# Tuning a minibinder against a YCII-related protein

The starting design is a helical minibinder of 94 residues that lays two of its helices against a YCII-related domain-containing protein from Gryllotalpicola.

Target sequence: MAEFLILIYGDDEKWGQRTEEERGRVDAAHRAFHAGGSIASGELDAPAKTKTIRGTHVTDGPFAEFKEVLGGFYVIEAVDLDEAVARASALYETNEPHAYLEVRPLVQH

Starting design: NEDDDDDDADAGTEAGKRRRIARYLRLNKQFWAAVAEAEKLEPDDEEGRAAFFARLLEIMSRAEPELQNAFRIVLEDLFPGRLDDVAELMESLQ

Predicted complex (target, then binder):
């Protein structure tokens, strides 16, 4: 088994415009994903609450301003990258045109 | 075999993996579209409910067991008053 990071990016404004029904579906999908097993997960708060540290400087907000922002993550175990991608493909956000996922192996020590 | 270029020779390896992922994405999209339509049903629309579960059976019959289980958990979460229907659906998939 190897470990994989799943990163969920999307348009923060469009995520804020979800209806209550859509939020219910998203929450149910994430609960179902978690029930299938995850090592760690998190939903990130608003990008405006970010502090960026570079060298000796700390600044407010994210380092770069992109239309899509990181909104959440999972760390999972899978036998290989293809299995990790298959699991990620069941996430609700794959149905949102403004969103995308990255699946990246963690380095094994 | 005689089809010797990489496009054909490894269809079961890389092409097969791509087809599997595409199937997950397609079935996931179909599932959530069906759920969204079912959320519009009036509480007493039993014909609409039956059509919804018939559609789910068609979608889920094409899903691998792991995806079926994820869908089951979603359905139990979103439709707690319909657990017998979900159980019947899962039994039909066996």
């Amino acid at each position: 088994m190897a470990e994989f990071l799943i990163l969920i990016y999307g348009d923060d404004e469009k995520w804020g415009q979800r209806t209550e029904e859509e939020r219910g579906r998203v929450d149910a999908a994430h609960r179902a994903f978690h029930a299938g097993g995850s090592i760690a997960s998190g939903e990130l708060d608003a990008p405006a609450k970010t502090k960026t540290i570079r060298g000796t400087h700390v600044t407010d907000g994210p380092f770069a301003e992109f239309k899509e922002v990181l909104g959440g993550f999972y760390v999972i175990e899978a036998v290989d990258l293809d299995e990790a991608v298959a699991r990620a493909s069941a996430l609700y956000e794959t149905n949102e045109p403004h969103a995308y996922l990255e699946v990246r192996p963690l380095v094994q020590h | 075999n005689e089809d010797d270029d990489d496009d054909d020779a490894d269809a079961g390896t890389e092409a097969g993996k791509r087809r599997r992922i595409a199937r997950y994405l397609r079935l996931n999209k179909q599932f959530w579209a069906a759920v969204a339509e079912a959320e519009k049903l009036e509480p007493d629309d039993e014909e609409g409910r039956a059509a919804f579960f018939a559609r789910l059976l068609e979608i889920m019959s094409r899903a691998e067991p792991e995806l079926q289980n994820a869908f089951r958990i979603v359905l139990e979460d979103l439709f707690p008053g319909r657990l017998d229907d979900v159980a019947e659906l899962m039994e039909s998939l066996q």

Binder helix 1 makes most of the contacts. Its K17 and R20 form salt bridges with target D82 and E83, and its I21, Y24 and L25 cover target V85, A86, S89 and T94. Binder N28 hydrogen bonds to target T94 and the backbone of target S89 and L91, while binder W32, V35 and E39 gather around target R25. From helix 3, binder I73, V74, D77 and L78 meet target A28, R31 and A32.

All structures and outcomes here are model predictions, not experimental results. Each variant is made from the running best, initially the starting design, and compared with it. Mutations are always in the binder.

## The acidic patch and its neighbours

The first variant combines K17->L with L25->T, and the result is a large predicted loss. Leucine at 17 still touches target D82 but cannot form the salt bridge. Threonine at 25 only grazes target S89, where leucine rested against both S89 and T94. Lost charge pairing and lost packing could each contribute.

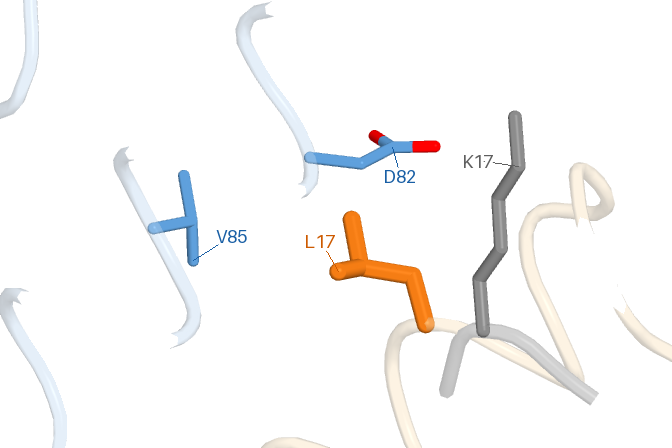
K17->L beside target D82 and V85, with the old side chain gray, the new one orange and target residues blue. In every panel, a dashed line is a polar contact in that particular model; the description keeps to bonds found in a majority of the models.

K17->R alone gives a predicted loss. Arginine keeps both the packing and the salt bridge with target D82, and binder L78 picks up a contact with target R25. The contacts do not explain the decline.

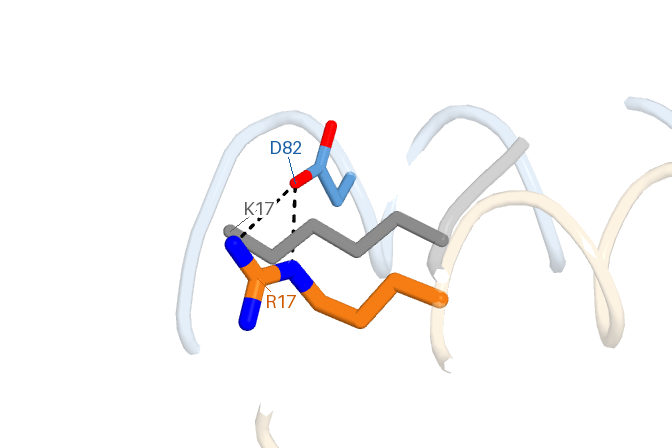
K17->R next to target D82.

With R20->K, the prediction is essentially unchanged. Lysine gives up the salt bridge to target E83 and lies against target A86. Meanwhile, binder K17 gains a salt bridge to target D80 and binder I21 reaches target D82, which may compensate, although the acidic binder E14 also comes near D82.

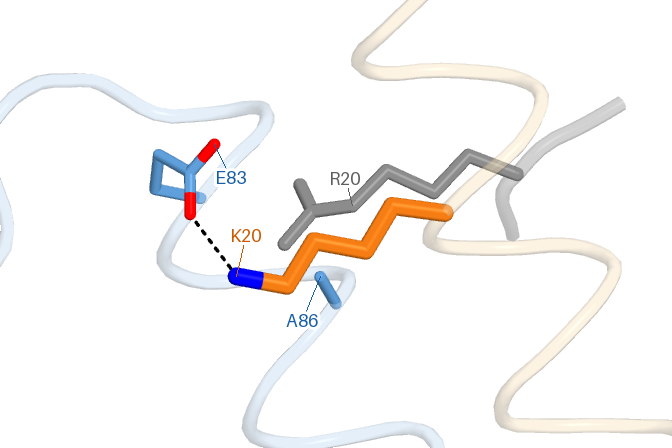
R20->K with target E83 and A86.

## Across the two binding helices

On helix 3, L78->I brings a predicted loss. Isoleucine stays on target A28 and adds target R25, while binder E14 approaches the like-charged target D82. That approach also accompanied the neutral R20->K, so the cause is unclear.

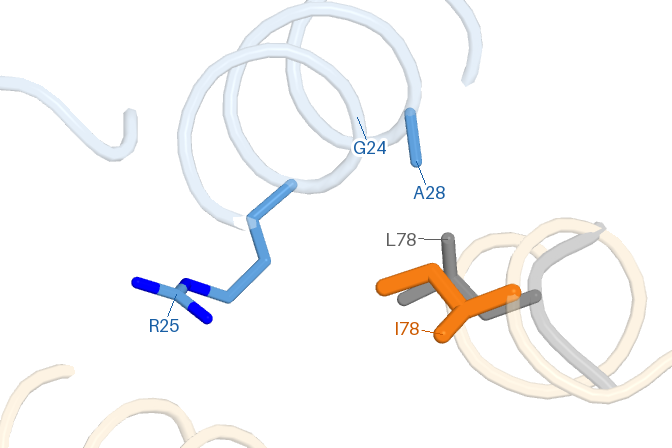
L78->I near target G24, R25 and A28.

Pairing K17->W with N28->K produces a large predicted loss. The binder can no longer be placed reliably, so there are no new contacts to read. Tryptophan cannot pair with the charge of target D82, and a long lysine is unlikely to reproduce the hydrogen bonds that asparagine's compact amide makes to target S89, L91 and T94.

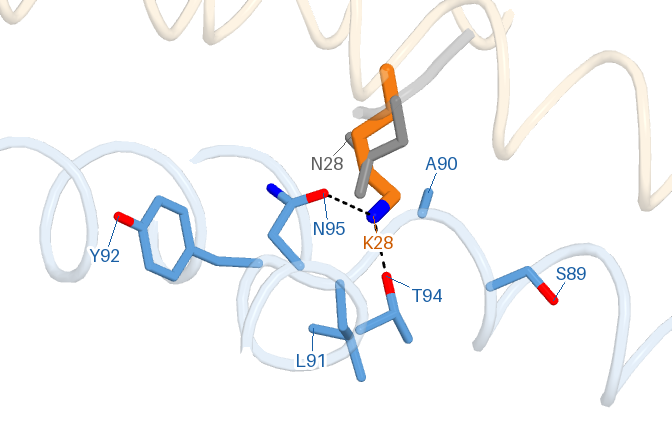
N28->K among target S89, A90, L91, Y92, T94 and N95.

A36->F together with E39->R leads to a large predicted loss, again without a dependable binding pose. Binder E39 had formed a salt bridge with target R25, which binder A36 only brushed. Reversing the charge probably turns attraction into repulsion, and the phenyl ring may add crowding.

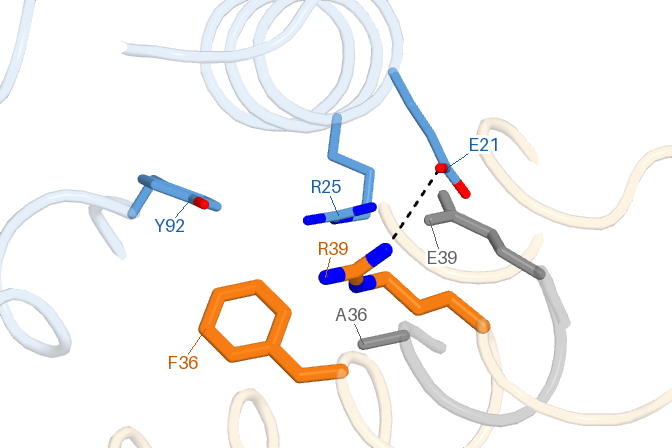
E39->R and A36->F with target E21, R25 and Y92.

The variant carrying K17->N and I21->R shows a predicted loss. Asparagine hydrogen bonds to target D82, and the new arginine takes over the salt bridge, keeping contact with target V85 but leaving A86. Binder R20 loses its bridge to target E83, while binder E66 gains one to target R87. The rearranged polar contacts seem a poor trade for the original lysine and hydrophobic isoleucine.

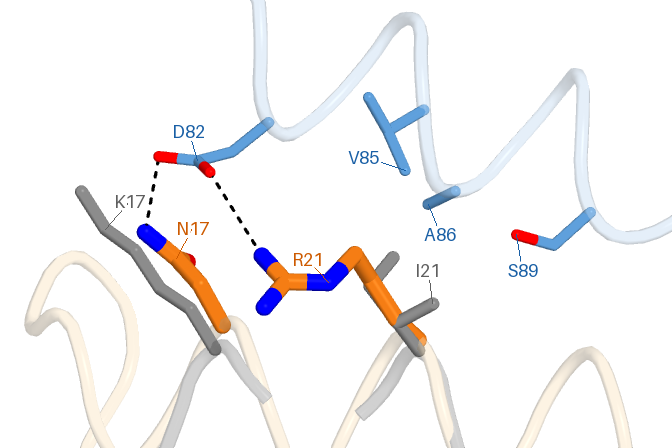
I21->R and K17->N facing target D82, V85, A86 and S89.

For E39->N with I73->R, the predicted loss is large. No trustworthy pose emerges. One mutation removes the charge that paired with target R25, and the other puts a charge where isoleucine covered the methyl group of target A32. Either could be responsible.

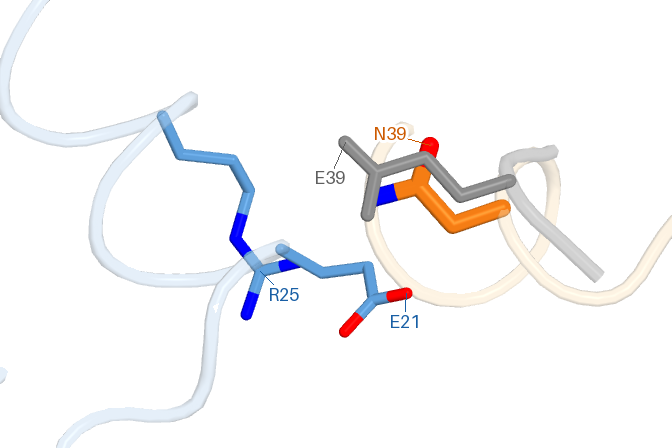
E39->N near target E21 and R25, with the variant overlaid on the earlier design's pose.

I21->V plus L78->F yields a predicted loss. Valine retains the contacts with target V85 and A86, but phenylalanine lies on target G24 and R25 instead of A28. Binder V35 and E39 stop packing against target R25, as does binder D77 against target A28. The ring may be disturbing its neighbours, though its effect is not isolated.

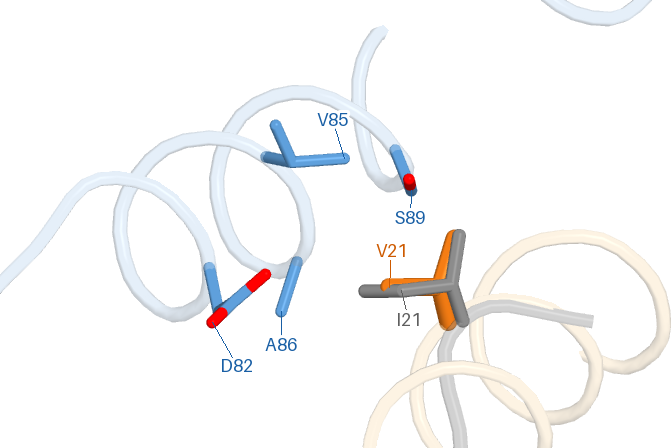
I21->V beside target D82, V85, A86 and S89.

Combining R20->E and A36->R causes a large predicted loss. Glutamate at 20 loses the bridge to target E83 and finds no lasting partner, while arginine at 36 lies against target R25. Both mutations put like charges near each other, which plausibly outweighs new contacts from binder W32 to target N95 and from binder L78 to target R25.

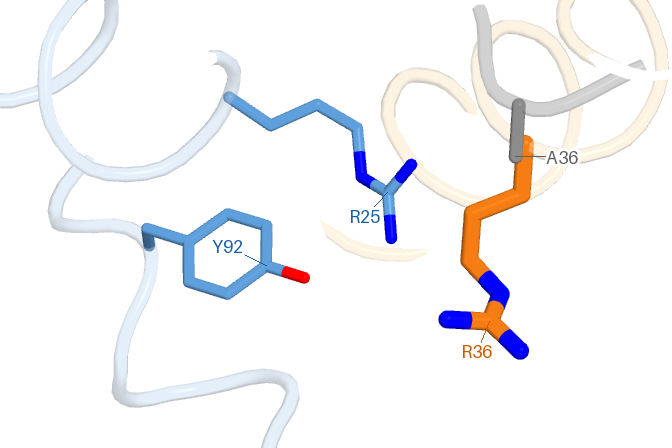
A36->R with target R25 and Y92.

L25->W and L78->N together register a large predicted loss, and the binder's position becomes uncertain. Tryptophan may fit poorly in leucine's place over target S89 and T94, and polar asparagine is probably a worse cover than leucine for target A28.

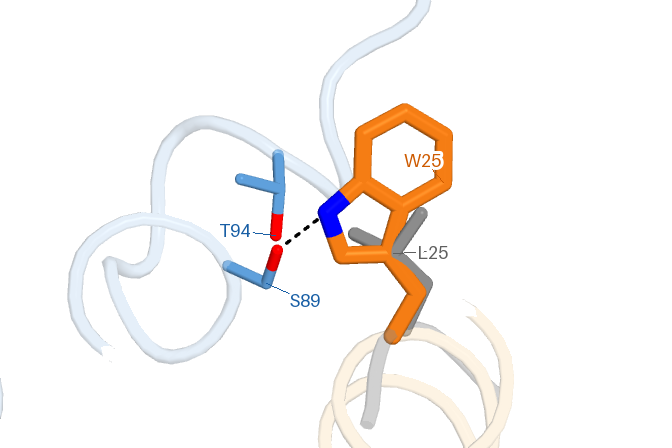
L25->W beside target S89 and T94.

Introducing two leucines, R20->L and A36->L, results in a predicted loss. Position 20 gives up its bridge to target E83 and has no stable contact left. Position 36 now rests on target R25, but binder V35 no longer does, so one contact merely replaces another. Additions elsewhere, including a bridge from binder K17 to target D80, apparently do not make up the difference.

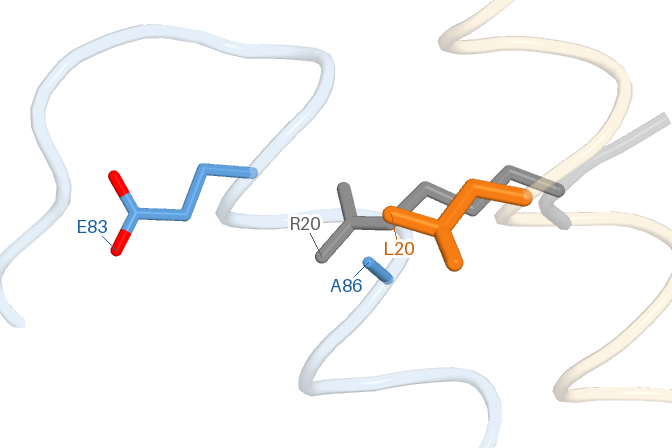
R20->L near target E83 and A86.

K29->S with I73->Y comes out as a large predicted loss. Serine hydrogen bonds to target N95, which lysine hardly reached, and tyrosine extends the contact with target A32 to A35. Binder L78 gains target R25, and binder E14 nears target D82. These contacts offer no clear explanation, and they show that touching more of the target need not help.

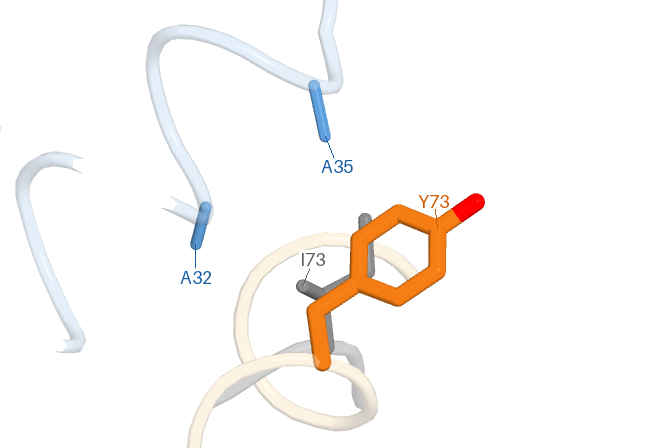
I73->Y with target A32 and A35.

## The middle of helix 1

Replacing two aromatic residues, Y24->L and W32->L, delivers a predicted gain, and this variant becomes the running best. Leucine at 24 keeps tyrosine's contact with target A86. Leucine at 32 stays on target Y92, leaves R25 and A29, and reaches N95. Binder A36 and L78 now meet target R25, and binder L67 meets target A90. Smaller side chains may let the helices settle more closely, but neither mutation can be credited alone.

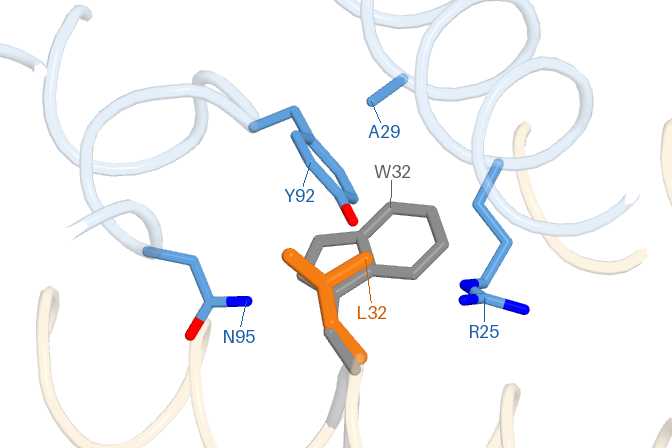
W32->L among target R25, A29, Y92 and N95.

## Helix 3 and beyond

E66->S, made with A87->D on helix 4, incurs a large predicted loss and leaves the pose unresolved. In the running best, binder E66 forms a salt bridge with target R87, which serine cannot keep. Binder A87 has no lasting target contact, so any harm from aspartate there may be indirect, perhaps through the binder's fold.

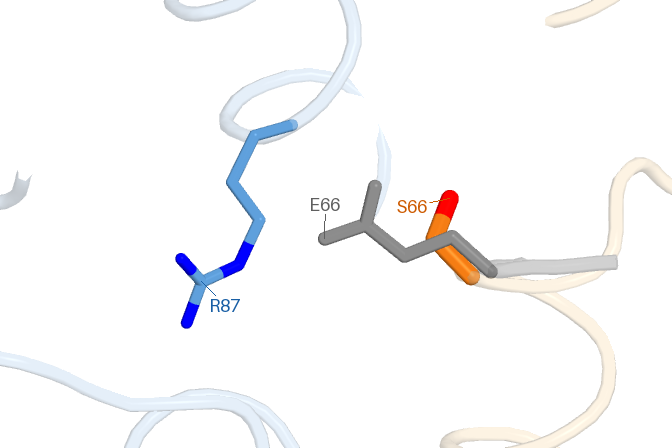
E66->S beside target R87, with the variant superimposed on the earlier design's pose.

A70->N and D77->S give a predicted gain, and both join the running best. Alanine at 70 skimmed target A32, and asparagine also lightly touches target F33 and A90. Serine at 77 stays against target A28 and replaces the salt bridge to target R31 with a hydrogen bond. That bridge is thus dispensable in this combination, though the contacts do not reveal which mutation helps.

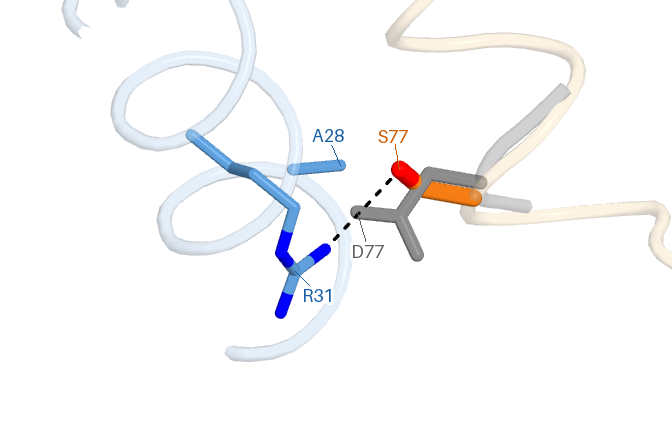
D77->S with target A28 and R31.

## Around target Y92 and S89

The single mutation L32->F brings a predicted gain and is carried forward. Phenylalanine keeps target Y92, leaves N95, and recovers the contacts with R25 and A29 that tryptophan had. Binder N28 loses a hydrogen bond to the backbone of target A90, and binder A36 comes off target R25. A flat ring probably fills this site better than leucine does. Leucine's arrival in a favourable pair therefore did not make it the best choice here.

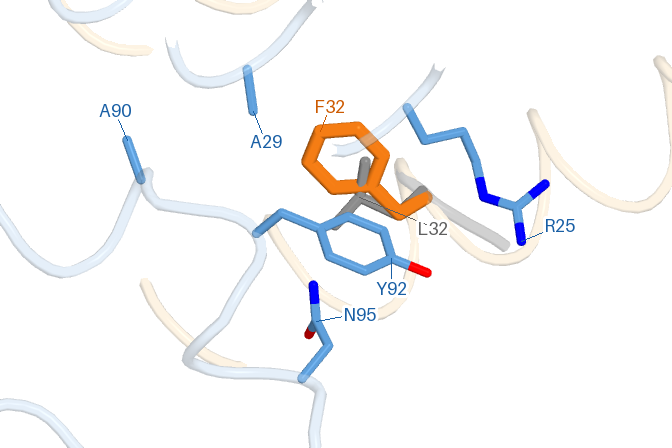
L32->F among target R25, A29, A90, Y92 and N95.

L25->Y with L67->A leaves the prediction about level, so the running best stays. Tyrosine keeps leucine's contacts, adds target V85, and hydrogen bonds to the backbone of target V85 and S89. Alanine at 67, however, loses target A90. Among other shifts, binder N28 loses its packing against target A90 and its hydrogen bond to target L91. These effects may cancel.

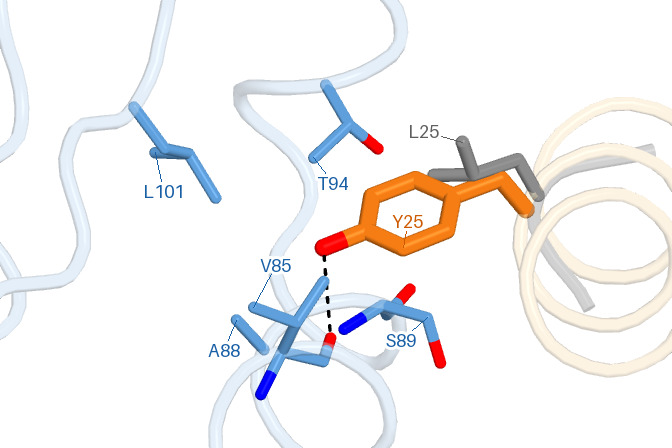
L25->Y with target V85, A88, S89, T94 and L101.

## The whole interface

The best design overall carries Y24->L, W32->F, A70->N and D77->S. It represents a large predicted gain over the start, and its interface is modelled with confidence.

Final design: NEDDDDDDADAGTEAGKRRRIARLLRLNKQFFAAVAEAEKLEPDDEEGRAAFFARLLEIMSRAEPELQNNFRIVLESLFPGRLDDVAELMESLQ

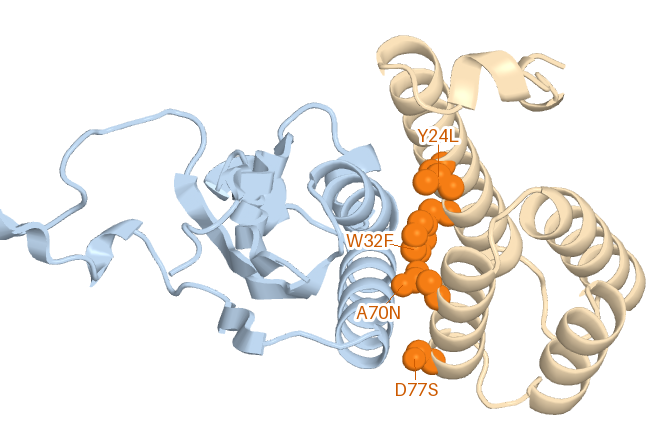
The final complex, with the target pale blue, the binder pale orange and side chains that differ from the start as orange spheres.

The predictions favour a binder with a snug hydrophobic centre. Binder I21, L24 and L25 cover target V85, A86, S89 and T94, while binder L67, I73, V74 and L78 cover the small target residues A90, A32 and A28. At binder position 32, phenylalanine is preferred to leucine between target R25, A29 and Y92, though it is never compared directly with tryptophan. Compact polar side chains supply the hydrogen bonds, from binder N28 to target S89, L91 and T94, and from binder S77, introduced alongside N70, to target R31.

Around that centre, the predictions favour complementary charges: lysine rather than arginine at binder 17 for target D82, arginine or lysine at 20 near the same acidic patch, and glutamates at 39 and 66 for target R25 and R87. They argue against placing like charges opposite target R25 or E83, putting polar residues at binder 73 or 78, and adding bulk at binder 36, 73 or 78. These cautions and the case for the glutamates rest on paired mutations, so they are less certain than the single-mutation preferences for binder K17, F32 and L78.